Interviewer: The target is a peptidyl-prolyl cis-trans isomerase from a Planctomycetaceae bacterium: MTESTTKTIDFGDCVQIHYTSKSLEGSIIETSARRDPFEFIVGADDVVPGLSKGLIGLSQGDKHSLAIPADQAFGKHNPDLIQSVSRLFVRQNVQAGDQLIAEVEGAPLDVWVQKVFEDEVQLDANHPLAGETLLIDIEIVHVESAEAAQTG

The starting antibody Fv, numbered sequentially along each chain, is: VH: QVQLVQSGAEVKKPGSSVKVSCKASGGTLSNTVVSWVRQAPGQGLEWMGWIDPSSGNTNYAQKFQGRVIITADESSNTAYMELNSLKSEDTAVYYCAKREKPQRTPLVKKKPEFKVIWGQGTMVTVSS VL: DIVLTQTPLSLPVSLGDQASISCRSSQSVVDISGTILLHWYLQKPGQSPKLLIYKVSNRASGVPDRFSGSGSGTDFTLKISRVEAEDLGVYFCSQTNPLMQTTFGAGTKLELK

Designer: All structures and binding outcomes here are computed predictions, not measurements.

Interviewer: What does heavy L107F do in the first round?

Designer: It is predicted to boost binding and becomes the reference, the design to beat. Phenylalanine keeps leucine's contacts with target Y19, F38 and L51 and its backbone hydrogen bond to V48, and also reaches I136. The larger ring probably fills this hydrophobic pocket better.

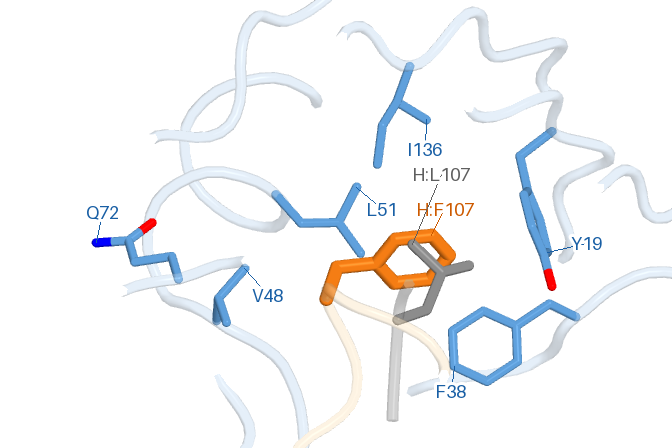
Heavy L107F, old side chain gray and new orange, with target Y19, F38, L51 and I136 in blue. The close-ups each come from a single predicted structure, whose polar contacts are dashed; the text counts only contacts that most of the models share.

Interviewer: And light L99Q?

Designer: Predicted affinity is lower. Leucine rests against target V85, F89, V90 and A102, while glutamine keeps only F89. A polar amide seems ill suited to this greasy patch.

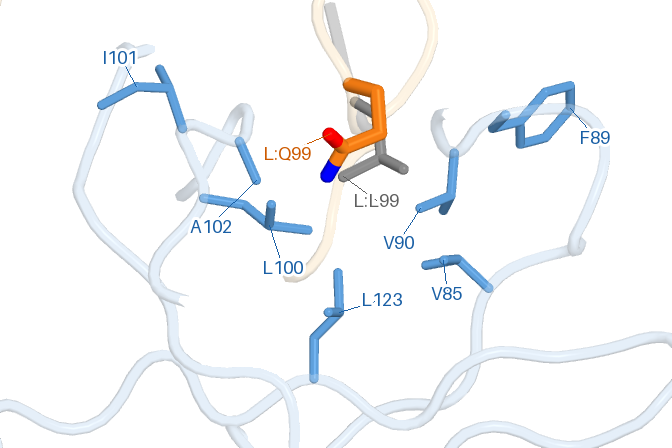
Light L99Q with target V85, F89, V90 and A102.

Interviewer: What about heavy D52N/P106I with light L37V?

Designer: They are expected to hurt. Heavy N52 replaces a repulsion from target D110 with a hydrogen bond, and light V37 still meets target E103. Heavy I106 trades target A73, F74 and L134 for Y19, L129 and I136. Losing proline may reshape the loop, though no change is isolated.

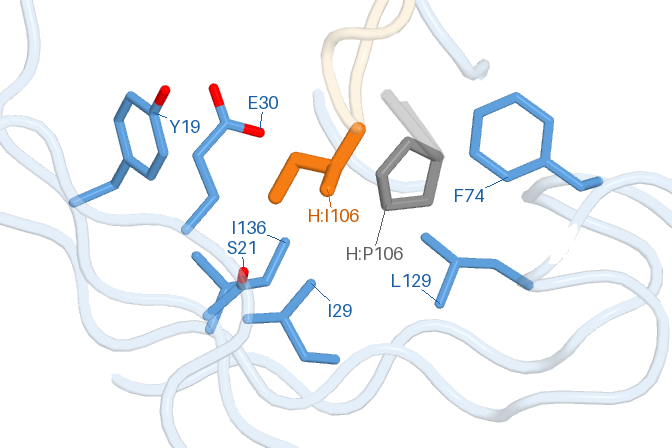
Heavy P106I with target Y19, E30, L129 and I136.

Interviewer: Heavy R99N/K101W with light P98L?

Designer: Predicted affinity is far lower. Light L98 keeps its backbone bond to target E103, but the heavy changes remove salt bridges to target E103 and D110. Losing both charge pairs is a plausible cause.

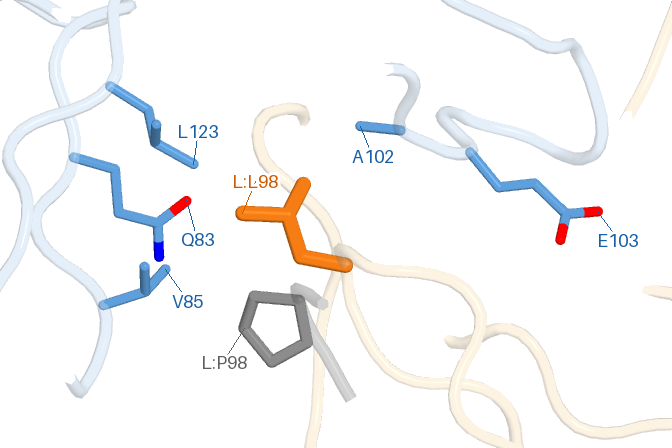
Light P98L with target V85, A102 and E103.

Interviewer: How does heavy R104W with light P98H/L99E fare?

Designer: It is far inferior by the score. The old residues engage target L109, H127 and the hydrophobic patch around V85, where a charge could be costly. The variant cannot be placed reliably, however, so its contacts are unknown.

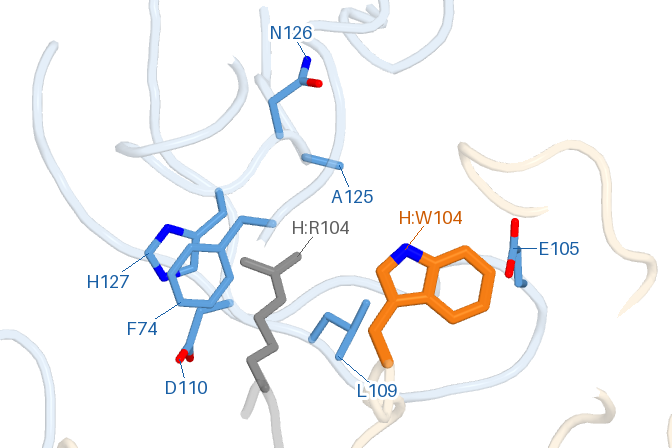
Heavy R104W, overlaid on the earlier pose, with target L109, A125 and H127.

Interviewer: Heavy F107E with light S33Y/T96R?

Designer: These are predicted to diminish binding sharply. Light Y33 gains contacts and light R96 forms a salt bridge with target E103, but heavy E107 leaves the hydrophobic pocket and only grazes target F74. That loss probably outweighs the gains.

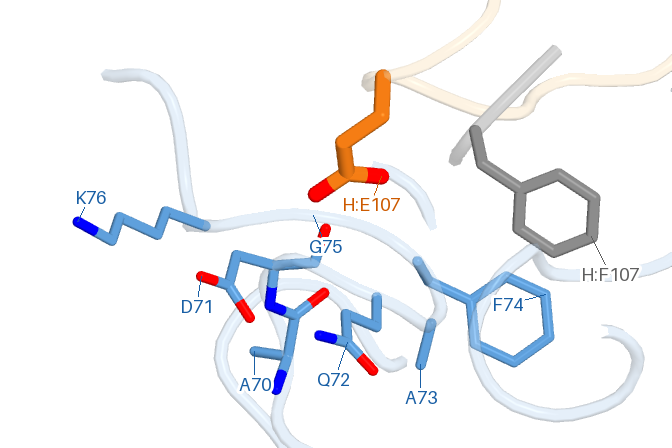
Heavy F107E, with the old binder overlaid on the new pose, near target A73 and F74.

Interviewer: What happens with heavy D52K and light T35I/P98M?

Designer: Predicted affinity falls. Heavy K52 pairs with target D110, light I35 meets target E105, and light M98 adds target Q83. Those local gains don't explain the drop, though heavy P106 does lose target F74 and L134.

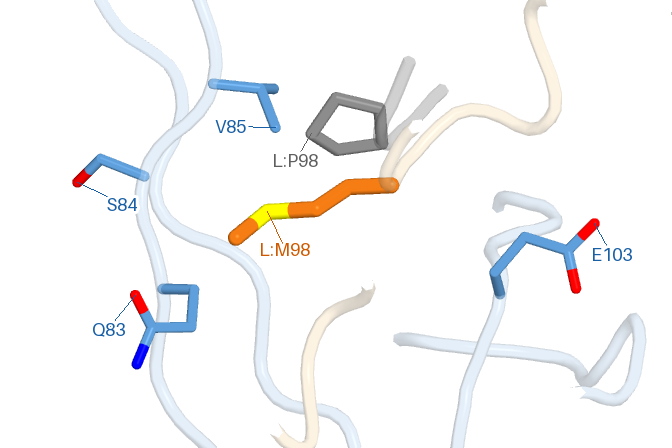
Light P98M with target Q83, V85 and E103.

Interviewer: Heavy P102S/K109Q with light L99G?

Designer: This set is expected to help, and all three changes enter the reference. Heavy S102 trades packing for a backbone bond to target P108, heavy Q109 moves from around target D46 to L109, and light G99 largely releases its hydrophobic patch. Meanwhile heavy N59 and heavy R104 gain hydrogen bonds to the target backbone. The loops may be settling differently, but no single change can take the credit.

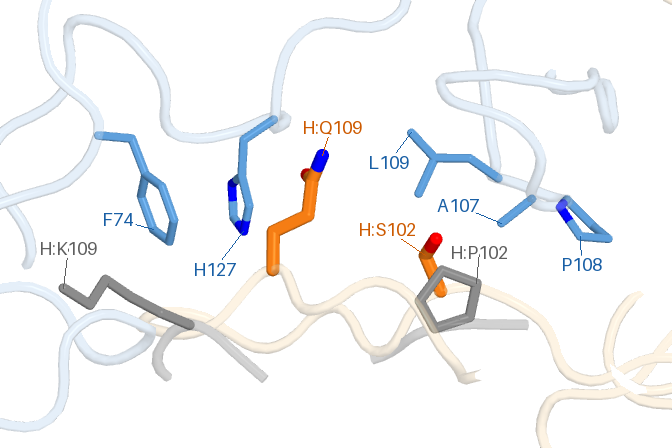
Heavy P102S/K109Q, with the old binder overlaid on the new pose, near target P108 and L109.

Interviewer: And heavy V108Y?

Designer: Predicted affinity is about the same, so the reference stands. Tyrosine keeps valine's contacts with target F38 and V47 and adds D46, without evident benefit.

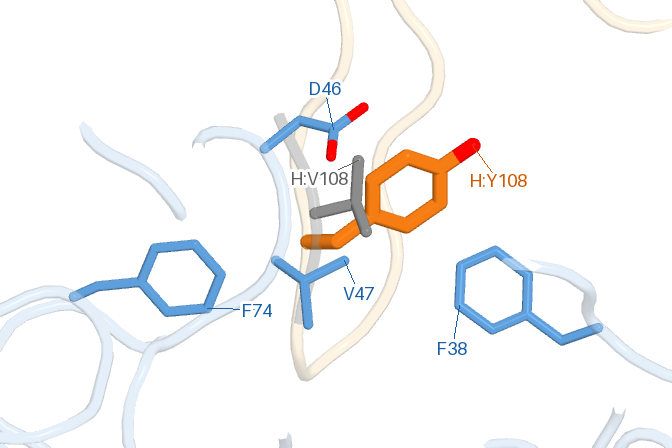
Heavy V108Y with target F38, D46 and V47.

Interviewer: What does heavy P112L do?

Designer: It is inferior by the score. Proline sits against target A107, which leucine scarcely reaches. Nearby, heavy K110 loses its salt bridge to target D46 and heavy K111 its hydrogen bond to target E105, suggesting that proline positions its neighbours.

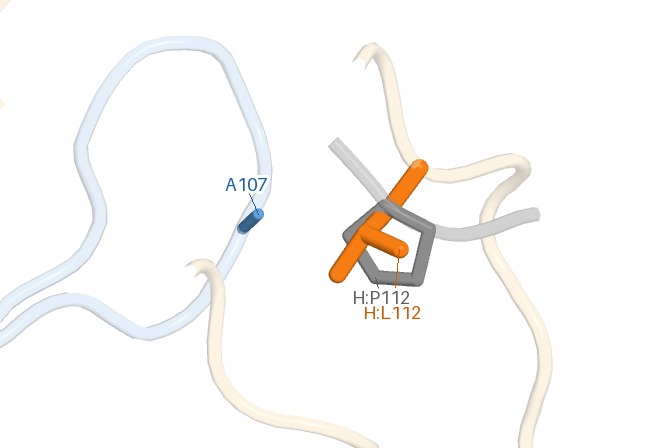
Heavy P112L with target A107.

Interviewer: Light G99Q?

Designer: That is expected to hurt. Glutamine gains packing against target F89, but heavy N59 loses its bond to that residue's backbone, and heavy Q65 leaves target Q92. Glutamine may offer neither leucine's hydrophobic fit nor the room glycine leaves.

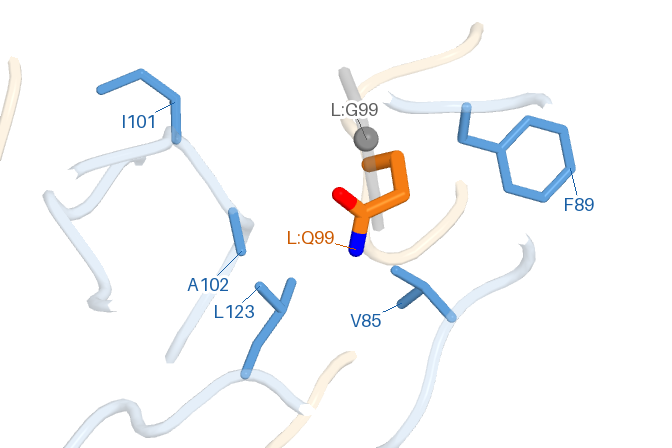
Light G99Q with target F89 and I101.

Interviewer: How about heavy K101Y?

Designer: It is predicted to diminish binding. Tyrosine keeps target P108 and adds I101, but gives up the salt bridge to D110. Charge appears to matter more here than extra packing.

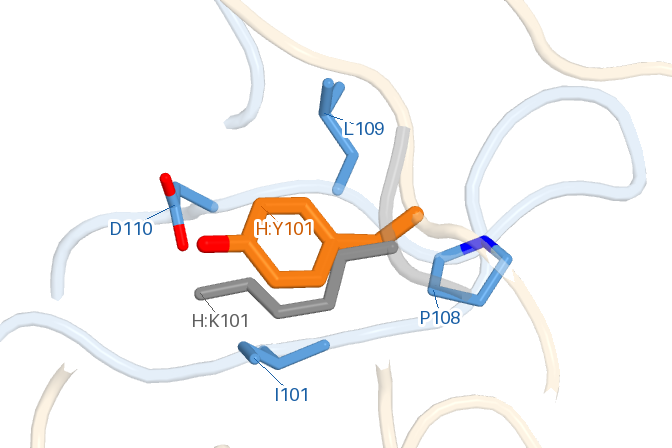
Heavy K101Y with target I101, P108 and D110.

Interviewer: Heavy K111H with light M100W/Q101Y?

Designer: Predicted affinity is lower. Light W100 adds a hydrogen bond to target E103, but heavy H111 and light Y101 lose bonds to the backbone of target E105 and L88, respectively. Light I32 also loses its backbone pairing with target E103, so the rings may disturb the fit.

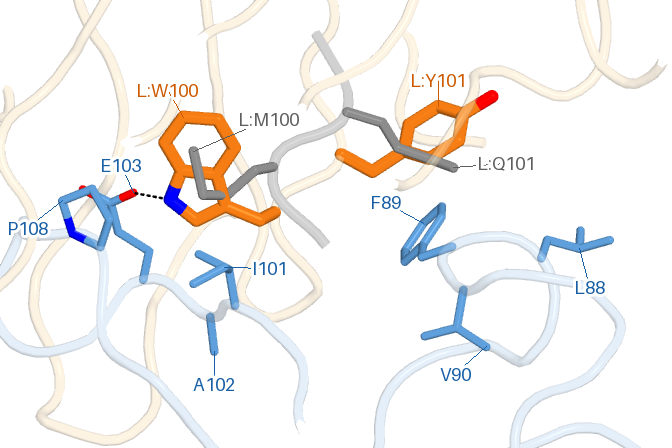
Light M100W/Q101Y with target L88, F89 and E103.

Interviewer: And heavy F114K?

Designer: It is roughly level by the score and isn't kept. Phenylalanine only brushes target G106, whereas lysine bonds to its backbone. Heavy K111 loses its bond to target E105, perhaps cancelling the gain.

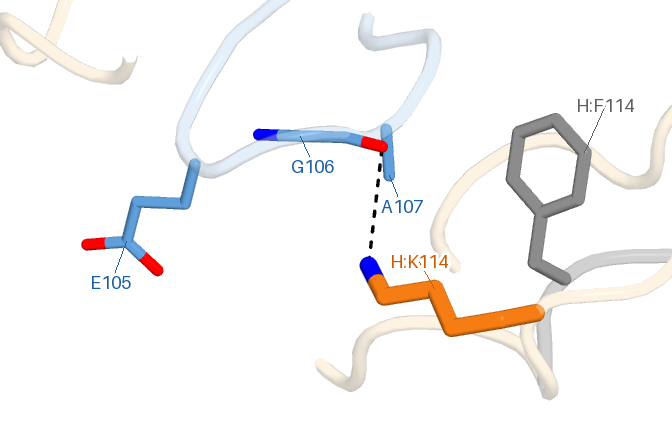
Heavy F114K with target E105 and G106.

Interviewer: Heavy R99A/R104F with light D31A?

Designer: They are expected to hurt greatly. Heavy A99 loses the salt bridge to target E103, and all three positions give up hydrogen bonds to the target backbone. Heavy F104 adds packing against target W112, apparently too little to replace that polar network.

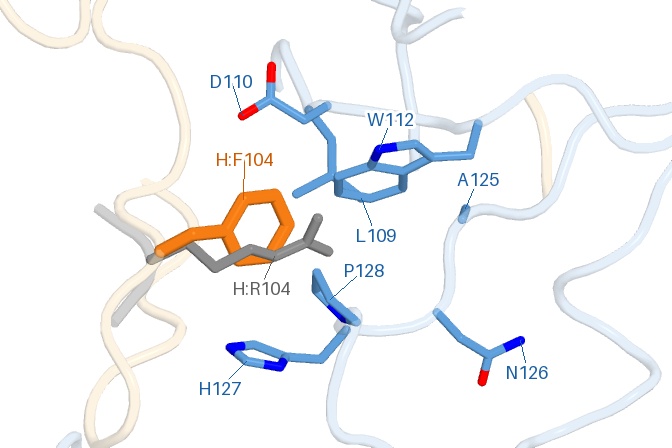
Heavy R104F with target D110, W112, A125 and N126.

Interviewer: What about heavy S102Y/V108Y/K110H?

Designer: Predicted affinity is higher, making this the reference. Heavy Y102 keeps the backbone bond to target P108, adds a hydrogen bond to V104's backbone, and lies against V104, A107, P108 and L109. Heavy Y108 reaches target F40, and both it and heavy H110 hydrogen-bond to target D46, replacing lysine's salt bridge. Since heavy V108Y alone is neutral, the gain probably needs at least one of its companions.

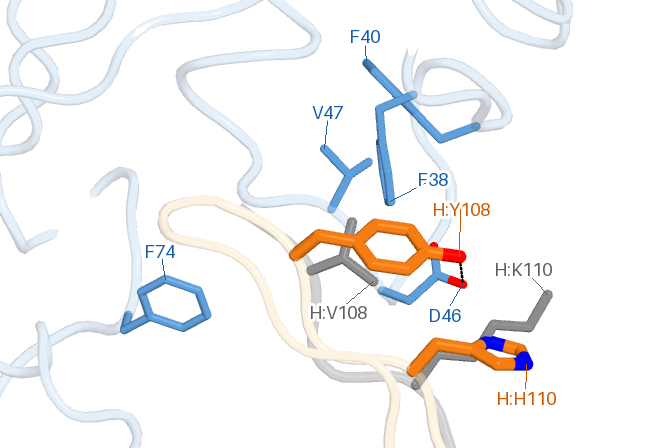
Heavy V108Y/K110H with target F38, F40, D46 and V47.

Interviewer: Which design is best overall?

Designer: This one, with predicted affinity far above the start. It carries heavy P102Y/L107F/V108Y/K109Q/K110H and light L99G: VH: QVQLVQSGAEVKKPGSSVKVSCKASGGTLSNTVVSWVRQAPGQGLEWMGWIDPSSGNTNYAQKFQGRVIITADESSNTAYMELNSLKSEDTAVYYCAKREKYQRTPFYQHKPEFKVIWGQGTMVTVSS VL: DIVLTQTPLSLPVSLGDQASISCRSSQSVVDISGTILLHWYLQKPGQSPKLLIYKVSNRASGVPDRFSGSGSGTDFTLKISRVEAEDLGVYFCSQTNPGMQTTFGAGTKLELK

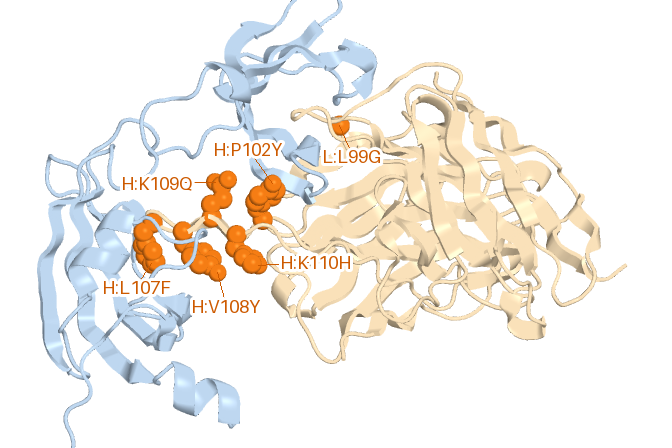
The final complex, target pale blue and binder pale orange, with side chains that differ from the start as orange spheres.

Interviewer: So what does this target want from a binder?

Designer: The predictions favor phenylalanine at heavy 107 in the pocket lined by target Y19, F38 and I136, a positive charge at heavy 101 facing target D110, and proline at heavy 112. Single changes support each of these.

Less directly, combined changes favor arginine at heavy 99 for target E103 and at heavy 104 for backbone hydrogen bonds, with light D31 bonding to the target's E105–G106 loop. They also favor tyrosine at heavy 102, hydrogen-bond partners for target D46 at heavy 108 and 110, and glycine at light 99.

The predictions argue against charge in the hydrophobic pocket, glutamine at light 99, and trading salt bridges or backbone hydrogen bonds for aromatic bulk.